The target is a DUF1795 domain-containing protein from Flavobacterium: MKNLLTKKLFYFLALFVVSFTAVAQDDEDVVEMAPDVVIDMDFNKSIYPESEGNAYFSNQPKAALIGMIIPKKYSELIAEMKKETPEGIKNLKTGEFDNAGKKVFYYTGNVTVENNVEIFMEVLVKHSNENECIVITSMYEPSVKEKFGKEAKRAIISAKVNE

The starting binder is a nanobody, numbered sequentially along its chain: QVQLQESGGGLVQAGGSLRLSCAASGTTFSNALMGWYRQAPGKEREFVAAILGDFFEFYADSVKGRFTISRDNAKNTVYLQMNSLKPEDTAVYYCAVNPRPYLGPLAADYWGQGTQVTVSS

A model of the two together, with the target as the first chain:
């Protein structure tokens, strides 16, 4: 009788602990996203038939261009990106250029997707204000670089946050 | 609040199949990488698969050709079809969301509670 009751109590407590840990993980990271913030970007949107918010997609050929506002200073975000070397990215290259007195950091590389199909990935980062950056992520099949390969740079150069 | 709930785990014989589901609630993740990670006892958590939108799928080398990730945006749900299962696939499988795709497919900020997958010899 006593051993059976103790086993039931132990099982109940194990379920309770699991529930608490899952709830605790959800709160801190939502604040970094601002889904209502629009990024005004000037690029060839006609080659991306689908869009939602700051993201633009083509299914055939597969391509995406995604704009994000990141609440970090430029130097801090670049340091984070370099420290957390993107896993799953091959042939990683980084660089920086100036545009109208502002620095743009970028990295490029290849990502392996379904059935060993390679996707070329480009990430560009620009200072937006003292504590925010604009980040453009562009991905496309390498064979369509001529069609899609100019759009990330066009987007980041023109990108601004309207209020 | 973002909430992720996995289901579909269980016990299966080697060579068998399972389908995991992850329902997301609290916000819309159409622009985020959603995916699966796993952790075996005494090992570090490792990337399994992720999907961006409806069409960019990413896989760890160890599961390529055996696992398929898919997504139903209307239900805000991500699936992992696991075929040709091996004992080394035994782990707790976690659903995860990466709202920062600029860090690549392996960066995830939101996690589910996990579902156990056990593959017997």
């Amino acid at each position: 009788m006593k051993n059976l009751l103790t086993k039931k109590l132990f099982y109940f407590l194990a379920l309770f602990v699991v529930s608490f840990t899952a709830v605790a993980q959800d709160d801190e990271d939502v604040v970094e996203m601002a889904p209502d913030v629009v990024i005004d970007m000037d690029f060839n949107k006609s080659i991306y038939p689908e869009s939602e918010g700051n993201a633009y997609f083509s299914n055939q050929p597969k391509a995406a261009l995604i704009g994000m506002i990141i609440p970090k200073k430029y130097s801090e975000l670049i340091a984070e990106m370099k420290k957390e070397t993107p896993e799953g990215i091959k042939n990683l290259k980084t660089g920086e250029f100036d545009n109208a007195g502002k620095k743009v950091f970028y990295y490029t590389g290849n990502v392996t997707v379904e059935n060993n199909v390679e996707i070329f990935m480009e990430v560009l980062v620009k200072h937006s204000n003292e504590n925010e950056c604009i980040v453009i992520t562009s991905m496309y099949e390498p064979s369509v670089k001529e069609k899609f390969g100019k759009e990330a740079k066009r987007a980041i150069i023109s990108a601004k946050v309207n209020e | 609040q973002v909430q992720l709930q996995e289901s579909g785990g269980g016990l299966v014989q080697a060579g068998g199949s399972l389908r995991l589901s992850c329902a997301a609630s609290g916000t819309t993740f159409s622009n985020a990488l959603m995916g699966w990670y796993r952790q075996a006892p005494g090992k570090e958590r490792e990337f399994v698969a992720a999907i961006l939108g409806d069409f960019f799928e990413f896989y760890a080398d160890s599961v390529k050709g055996r696992f398929t990730i898919s997504r139903d945006n209307a239900k805000n749900t991500v699936y992992l079809q696991m075929n040709s299962l091996k004992p080394e696939d035994t782990a707790v499988y976690y659903c995860a969301v990466n709202p920062r795709p600029y860090l690549g497919p392996l960066a995830a900020d939101y996690w589910g509670q996990g579902t156990q997958v056990t593959v017997s010899s």

Every structure and outcome here is a computed prediction, with nothing measured in a laboratory.

With P105L+Y110R, both in CDR3, is the binder predicted to become less sticky toward the target? No, it is about equally sticky. Pro105 only grazes the target's Glu87, whereas Leu105 rests against its Val111 and Met139. Binder position 110 has no lasting contact either way. The pose shifts and the binder's Pro99 leaves target Met33, so gains and losses may cancel. The starting design remains our baseline, the best design so far.

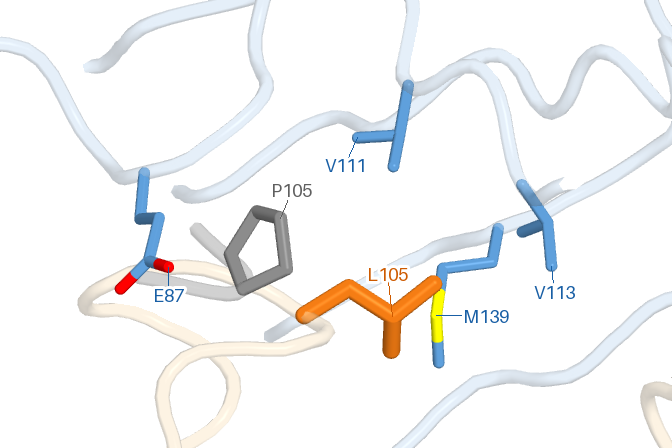
P105L is shown with target Glu87, Val111, Val113 and Met139, with the old side chain gray, the new one orange and target residues blue. Throughout, dashed lines are the polar contacts of just the one model drawn; the discussion ignores those that don't recur across predictions.

Which better describes the CDR3 mutant Y102L, a stronger predicted binder than the baseline or a weaker one? A far weaker one, so it is dropped. Tyr102 nestles among the target's Met68, Ile70, Met81, Val123 and Val135 and makes a backbone hydrogen bond with its Tyr107. The mutant cannot be placed reliably. Leucine is also hydrophobic, which suggests that this patch needs the size or flat shape of the aromatic ring.

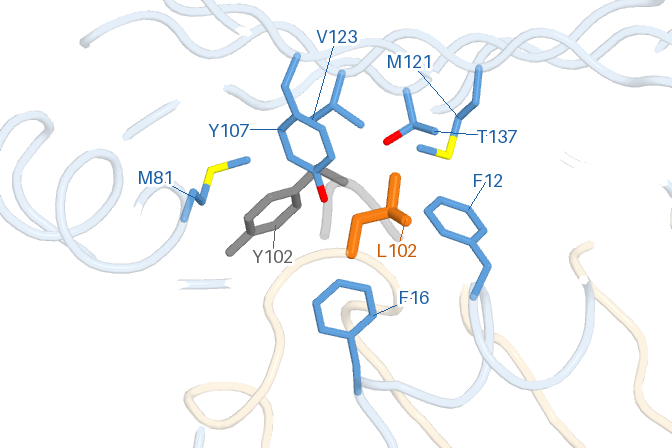
Y102L appears with target Met81, Tyr107, Met121 and Val123.

Does L52N, in CDR2, leave predicted binding better or worse? Worse, and Leu52 stays. The leucine lies against the target's Ile66 and Met139, while the mutant's pose is uncertain. A polar amide probably suits those greasy side chains poorly, since it would give up water without gaining hydrogen bonds from them.

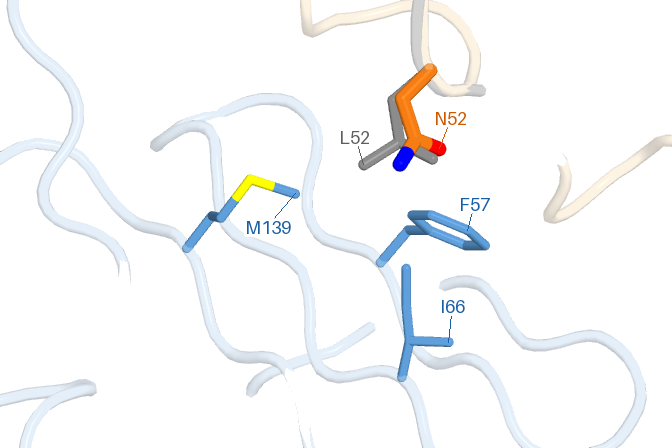
L52N is overlaid on the baseline pose beside target Phe57, Ile66 and Met139.

Does F56P compromise modelled binding? Yes, it does, and the substitution is discarded. Phe56 in CDR2 covers the target's Lys62, Ala63, Ala64 and Met139. No dependable pose emerges with proline, which removes the aromatic surface and constrains the backbone. Either effect could be responsible.

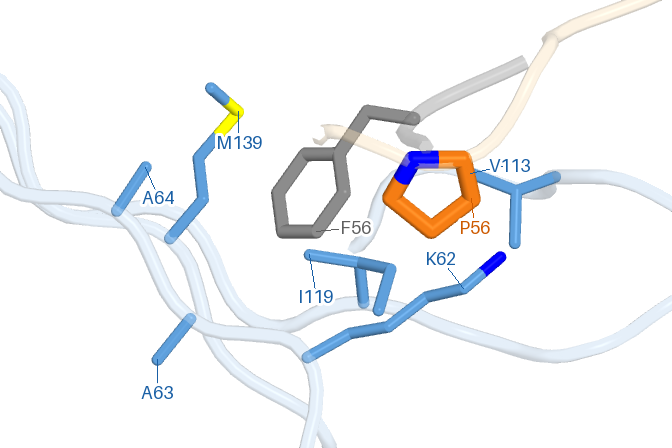
F56P is laid onto the baseline pose near target Lys62, Ala63, Ala64 and Met139.

Is the Y110M mutant expected to be less sticky than the baseline? No, it is about as sticky, and the baseline stands. Tyr110 in CDR3 has no steady partner, while Met110 reaches the target's Val31. In the shifted pose, binder Pro105 also meets target Val111, yet these added contacts bring no clear benefit.

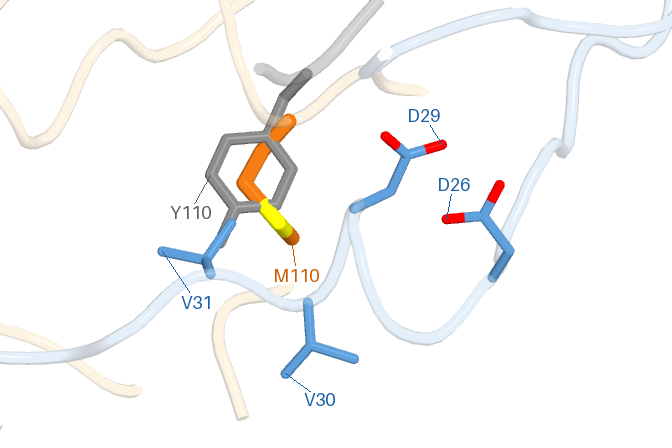
Y110M is drawn with target Asp26, Asp29, Val30 and Val31.

Is Y110T, at the same position, a stronger or a weaker binder in the prediction? Neither, so it is not kept. The pose moves, but threonine, like tyrosine, holds no contact with the target. The ring seems dispensable here.

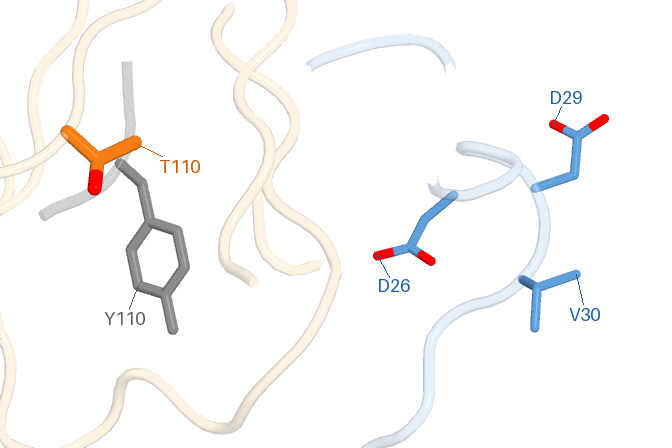
Y110T is shown near target Asp26, Asp29 and Val30.

Does the CDR3 pair L103V+L106H make computed binding better or worse? Neither, and the baseline is unchanged. Leu103 leans on the target's Met81, whereas the shorter valine just brushes its Pro86 and Tyr107. His106 keeps Leu106's contact with target Glu87 and adds Gly88. As the pose adjusts, binder Phe56 gains target Val113, perhaps helping to offset the looser fit of the valine.

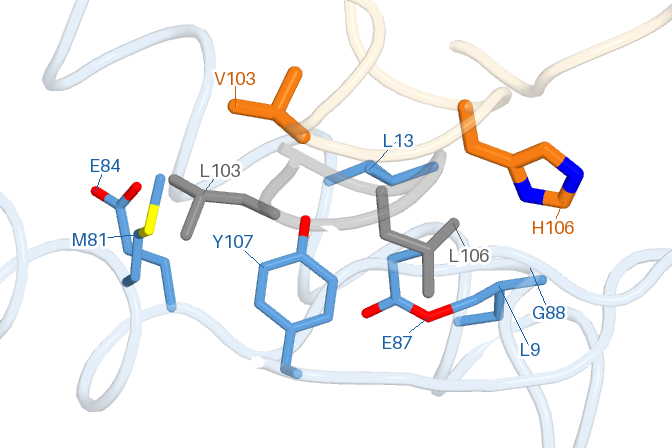
L103V+L106H appears with target Met81, Glu87, Gly88 and Tyr107.

Does D109N weaken predicted binding? No, it roughly matches the baseline, which we retain. The pose shifts, but neither aspartate nor asparagine at this CDR3 position engages the target consistently, so the negative charge appears to matter little.

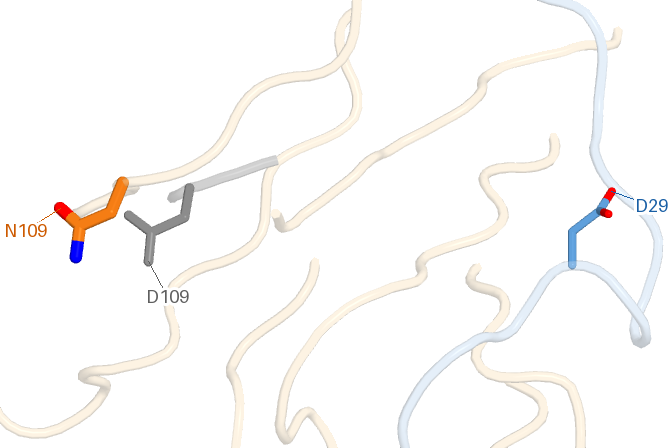
D109N is drawn beside target Asp29.

With L103S+L106Y, does the modelled binder lose stickiness? No, it stays about level, and the pair is not carried forward. Ser103 gives up the leucine's packing on target Met81 and only skims Pro86 and Met121. In the altered pose, Tyr106 trades packing on target Glu87 for a hydrogen bond to the backbone of Thr112. These two CDR3 positions seem tolerant, at least when changed together.

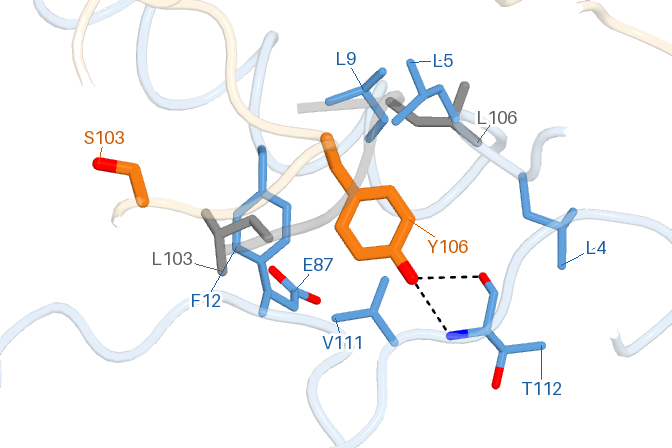
L103S+L106Y is shown near target Glu87, Val111 and Thr112, with the old binder laid onto the new pose.

Would you expect Y59P to give a stronger binder or a weaker one? Neither is predicted, and the baseline holds. Tyr59 in CDR2 touches the target's Glu114, a contact that proline loses as the pose changes. That contact probably contributes little.

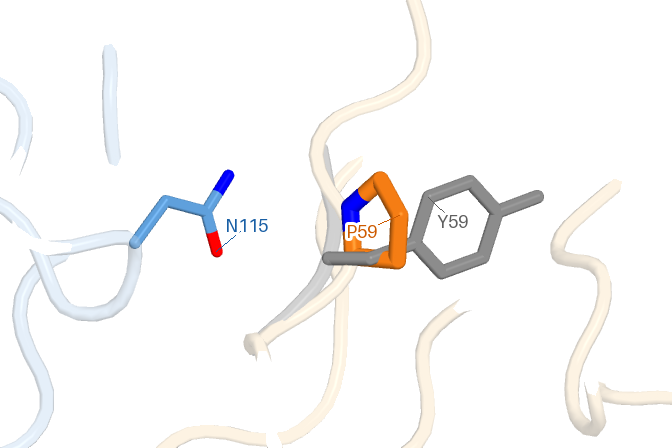
Y59P appears beside target Asn115, with the old binder superimposed on the new pose.

Is predicted binding better or worse with D109R? It looks about equal, so Asp109 stays. The aspartate has no stable contact, and arginine scarcely reaches the target's Gln25. The binder shifts and its Pro99 loses target Met33. With both removal and reversal tolerated, charge at this position seems unimportant.

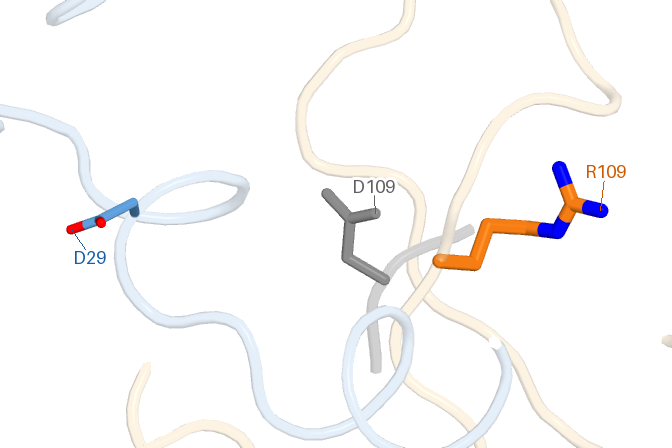
D109R is shown with target Asp29.

Does R100V compromise computed binding? Yes, and it is set aside. Arg100 in CDR3 forms a salt bridge with Glu80 on a target helix. The mutant has no trustworthy pose, but a short, uncharged valine cannot make that bridge, which is a likely reason for the loss.

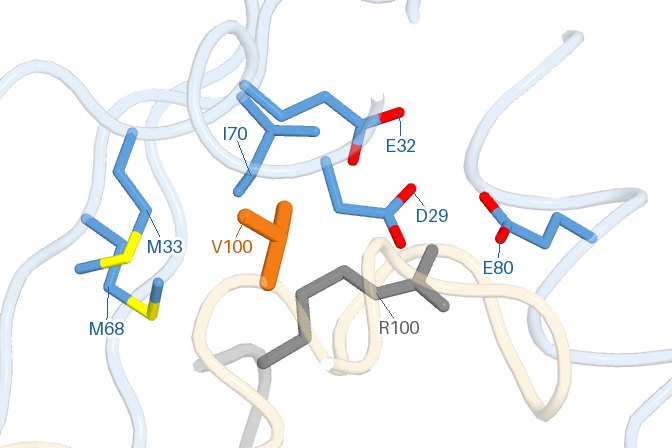
R100V is overlaid on the baseline pose with target Met33, Met68, Ile70 and Glu80.

With P99R, one position earlier in CDR3, is the binder predicted to be less sticky? No, it becomes stickier, and this mutant is the new baseline. Pro99 sits against the target's Met33, while Arg99 only lightly touches its Val31 and Met68, so the residue's own contacts do not explain the gain. Replacing a rigid proline may let the loop settle differently: the pose shifts, binder Arg100 meets target Val31, and binder Pro105 meets target Val111.

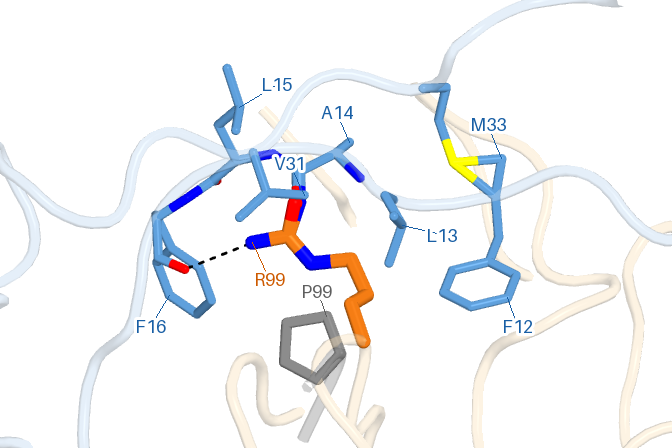
P99R is drawn with target residues including Val31 and Met33.

Is L33F+P105L a stronger or a weaker predicted binder than this new baseline? A stronger one, and both substitutions join P99R. Leu33 in CDR1 has no steady partner, but Phe33 reaches the target's Met139. Pro105 lies against target Ile89 and Val111, whereas Leu105 spans Val111, Ile119, Met121 and Met139. The shifted pose also brings framework Phe47 onto target Val113. Fuller coverage of these hydrophobic strand residues plausibly helps. Neither substitution can be credited alone, and P105L gives no gain when paired with Y110R in the starting design.

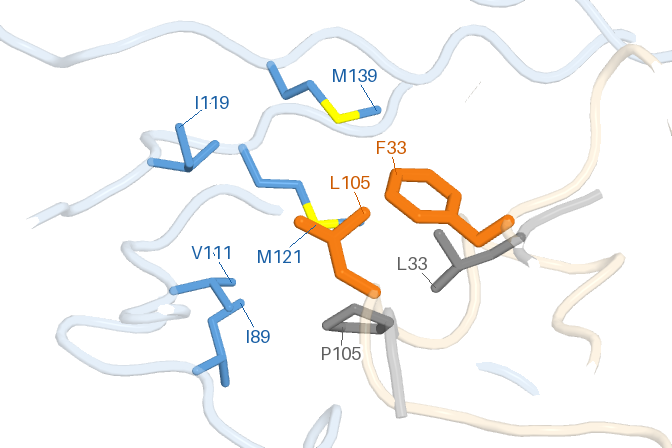
L33F+P105L appears with target Ile89, Val111, Ile119, Met121 and Met139.

Does S30K+Y102K leave modelled binding better or worse? Far worse, and the pair is dropped. In the baseline, Ser30 in CDR1 touches the target's Glu52. Tyr102 fits against target Met68, Ile70, Leu77 and Val135, with its backbone hydrogen bond to Tyr107. The mutant's placement is unresolved. A charge in that hydrophobic patch is a likely cause, given the cost of losing the ring in Y102L, although S30K may contribute.

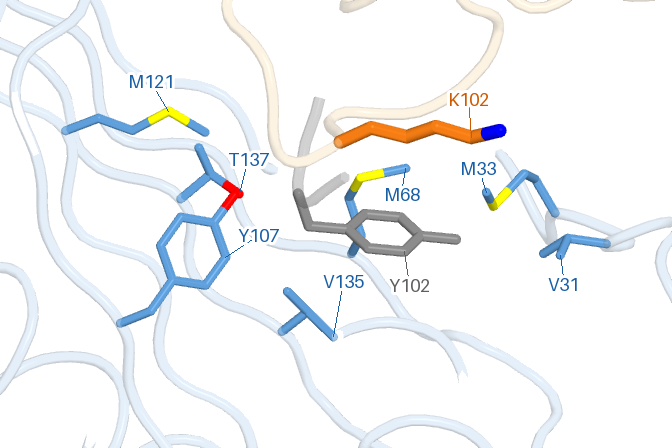
Y102K is laid onto the baseline pose among target Met68, Tyr107, Met121 and Val135.

Does E57D, in CDR2, compromise predicted binding? No, it is a large improvement, and it is kept. Glu57 hardly touches the target's Lys62, while Asp57 forms a salt bridge with it. Aspartate carries the same charge on a side chain one carbon shorter, which apparently positions it better. The accompanying change of pose may matter too. Binder Asn31 now rests on target Ile66, and binder Asp61 makes a backbone hydrogen bond with target Glu114, though it also approaches the like-charged Glu118.

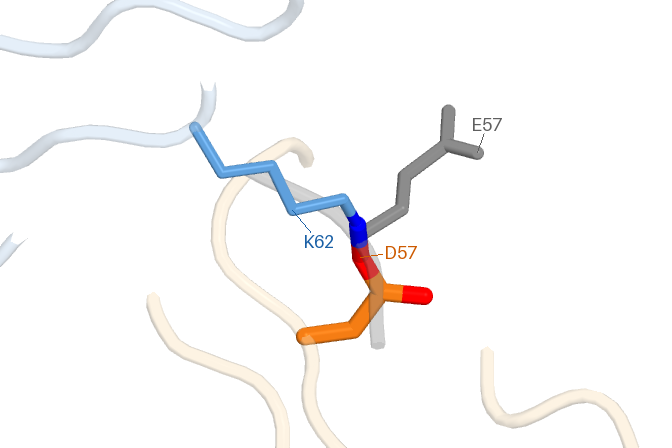
E57D is shown beside target Lys62.

The best design overall carries L33F+E57D+P99R+P105L and is predicted to bind far better than the start, with a confidently modelled interface: QVQLQESGGGLVQAGGSLRLSCAASGTTFSNAFMGWYRQAPGKEREFVAAILGDFFDFYADSVKGRFTISRDNAKNTVYLQMNSLKPEDTAVYYCAVNRRPYLGLLAADYWGQGTQVTVSS

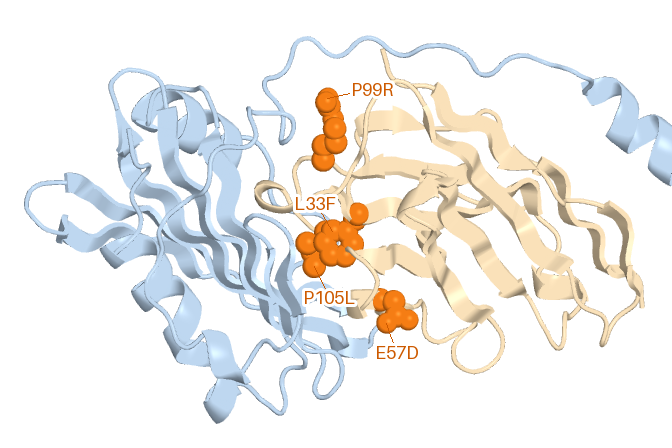
The whole final complex shows the target in pale blue and the binder in pale orange, with side chains that differ from the start as orange spheres.

For this target, the predictions favor a binder that covers the hydrophobic residues of its strands. That means an aromatic Tyr102 against the target's Met68, Ile70 and Val135, a nonpolar Leu52 against its Phe57 and Ile66, and a broad Phe56 against its Ala63, Ala64 and Met139. Phe33 and Leu105, favored as a pair, extend this coverage around target Met139.

They also favor well-placed opposite charges, with binder Arg100 facing target Glu80 and a short, acidic Asp57 facing target Lys62. Arginine is preferred to proline at binder position 99, where it ends up lying along the target's Val31, Glu32 and Met33.

Binder positions 59, 109 and 110, and 103 and 106 in combination, accept the substitutions tried with little predicted effect. The changes to avoid are removing the ring at 102, putting a polar residue at 52 or a proline at 56, and giving up the long, positively charged side chain at 100.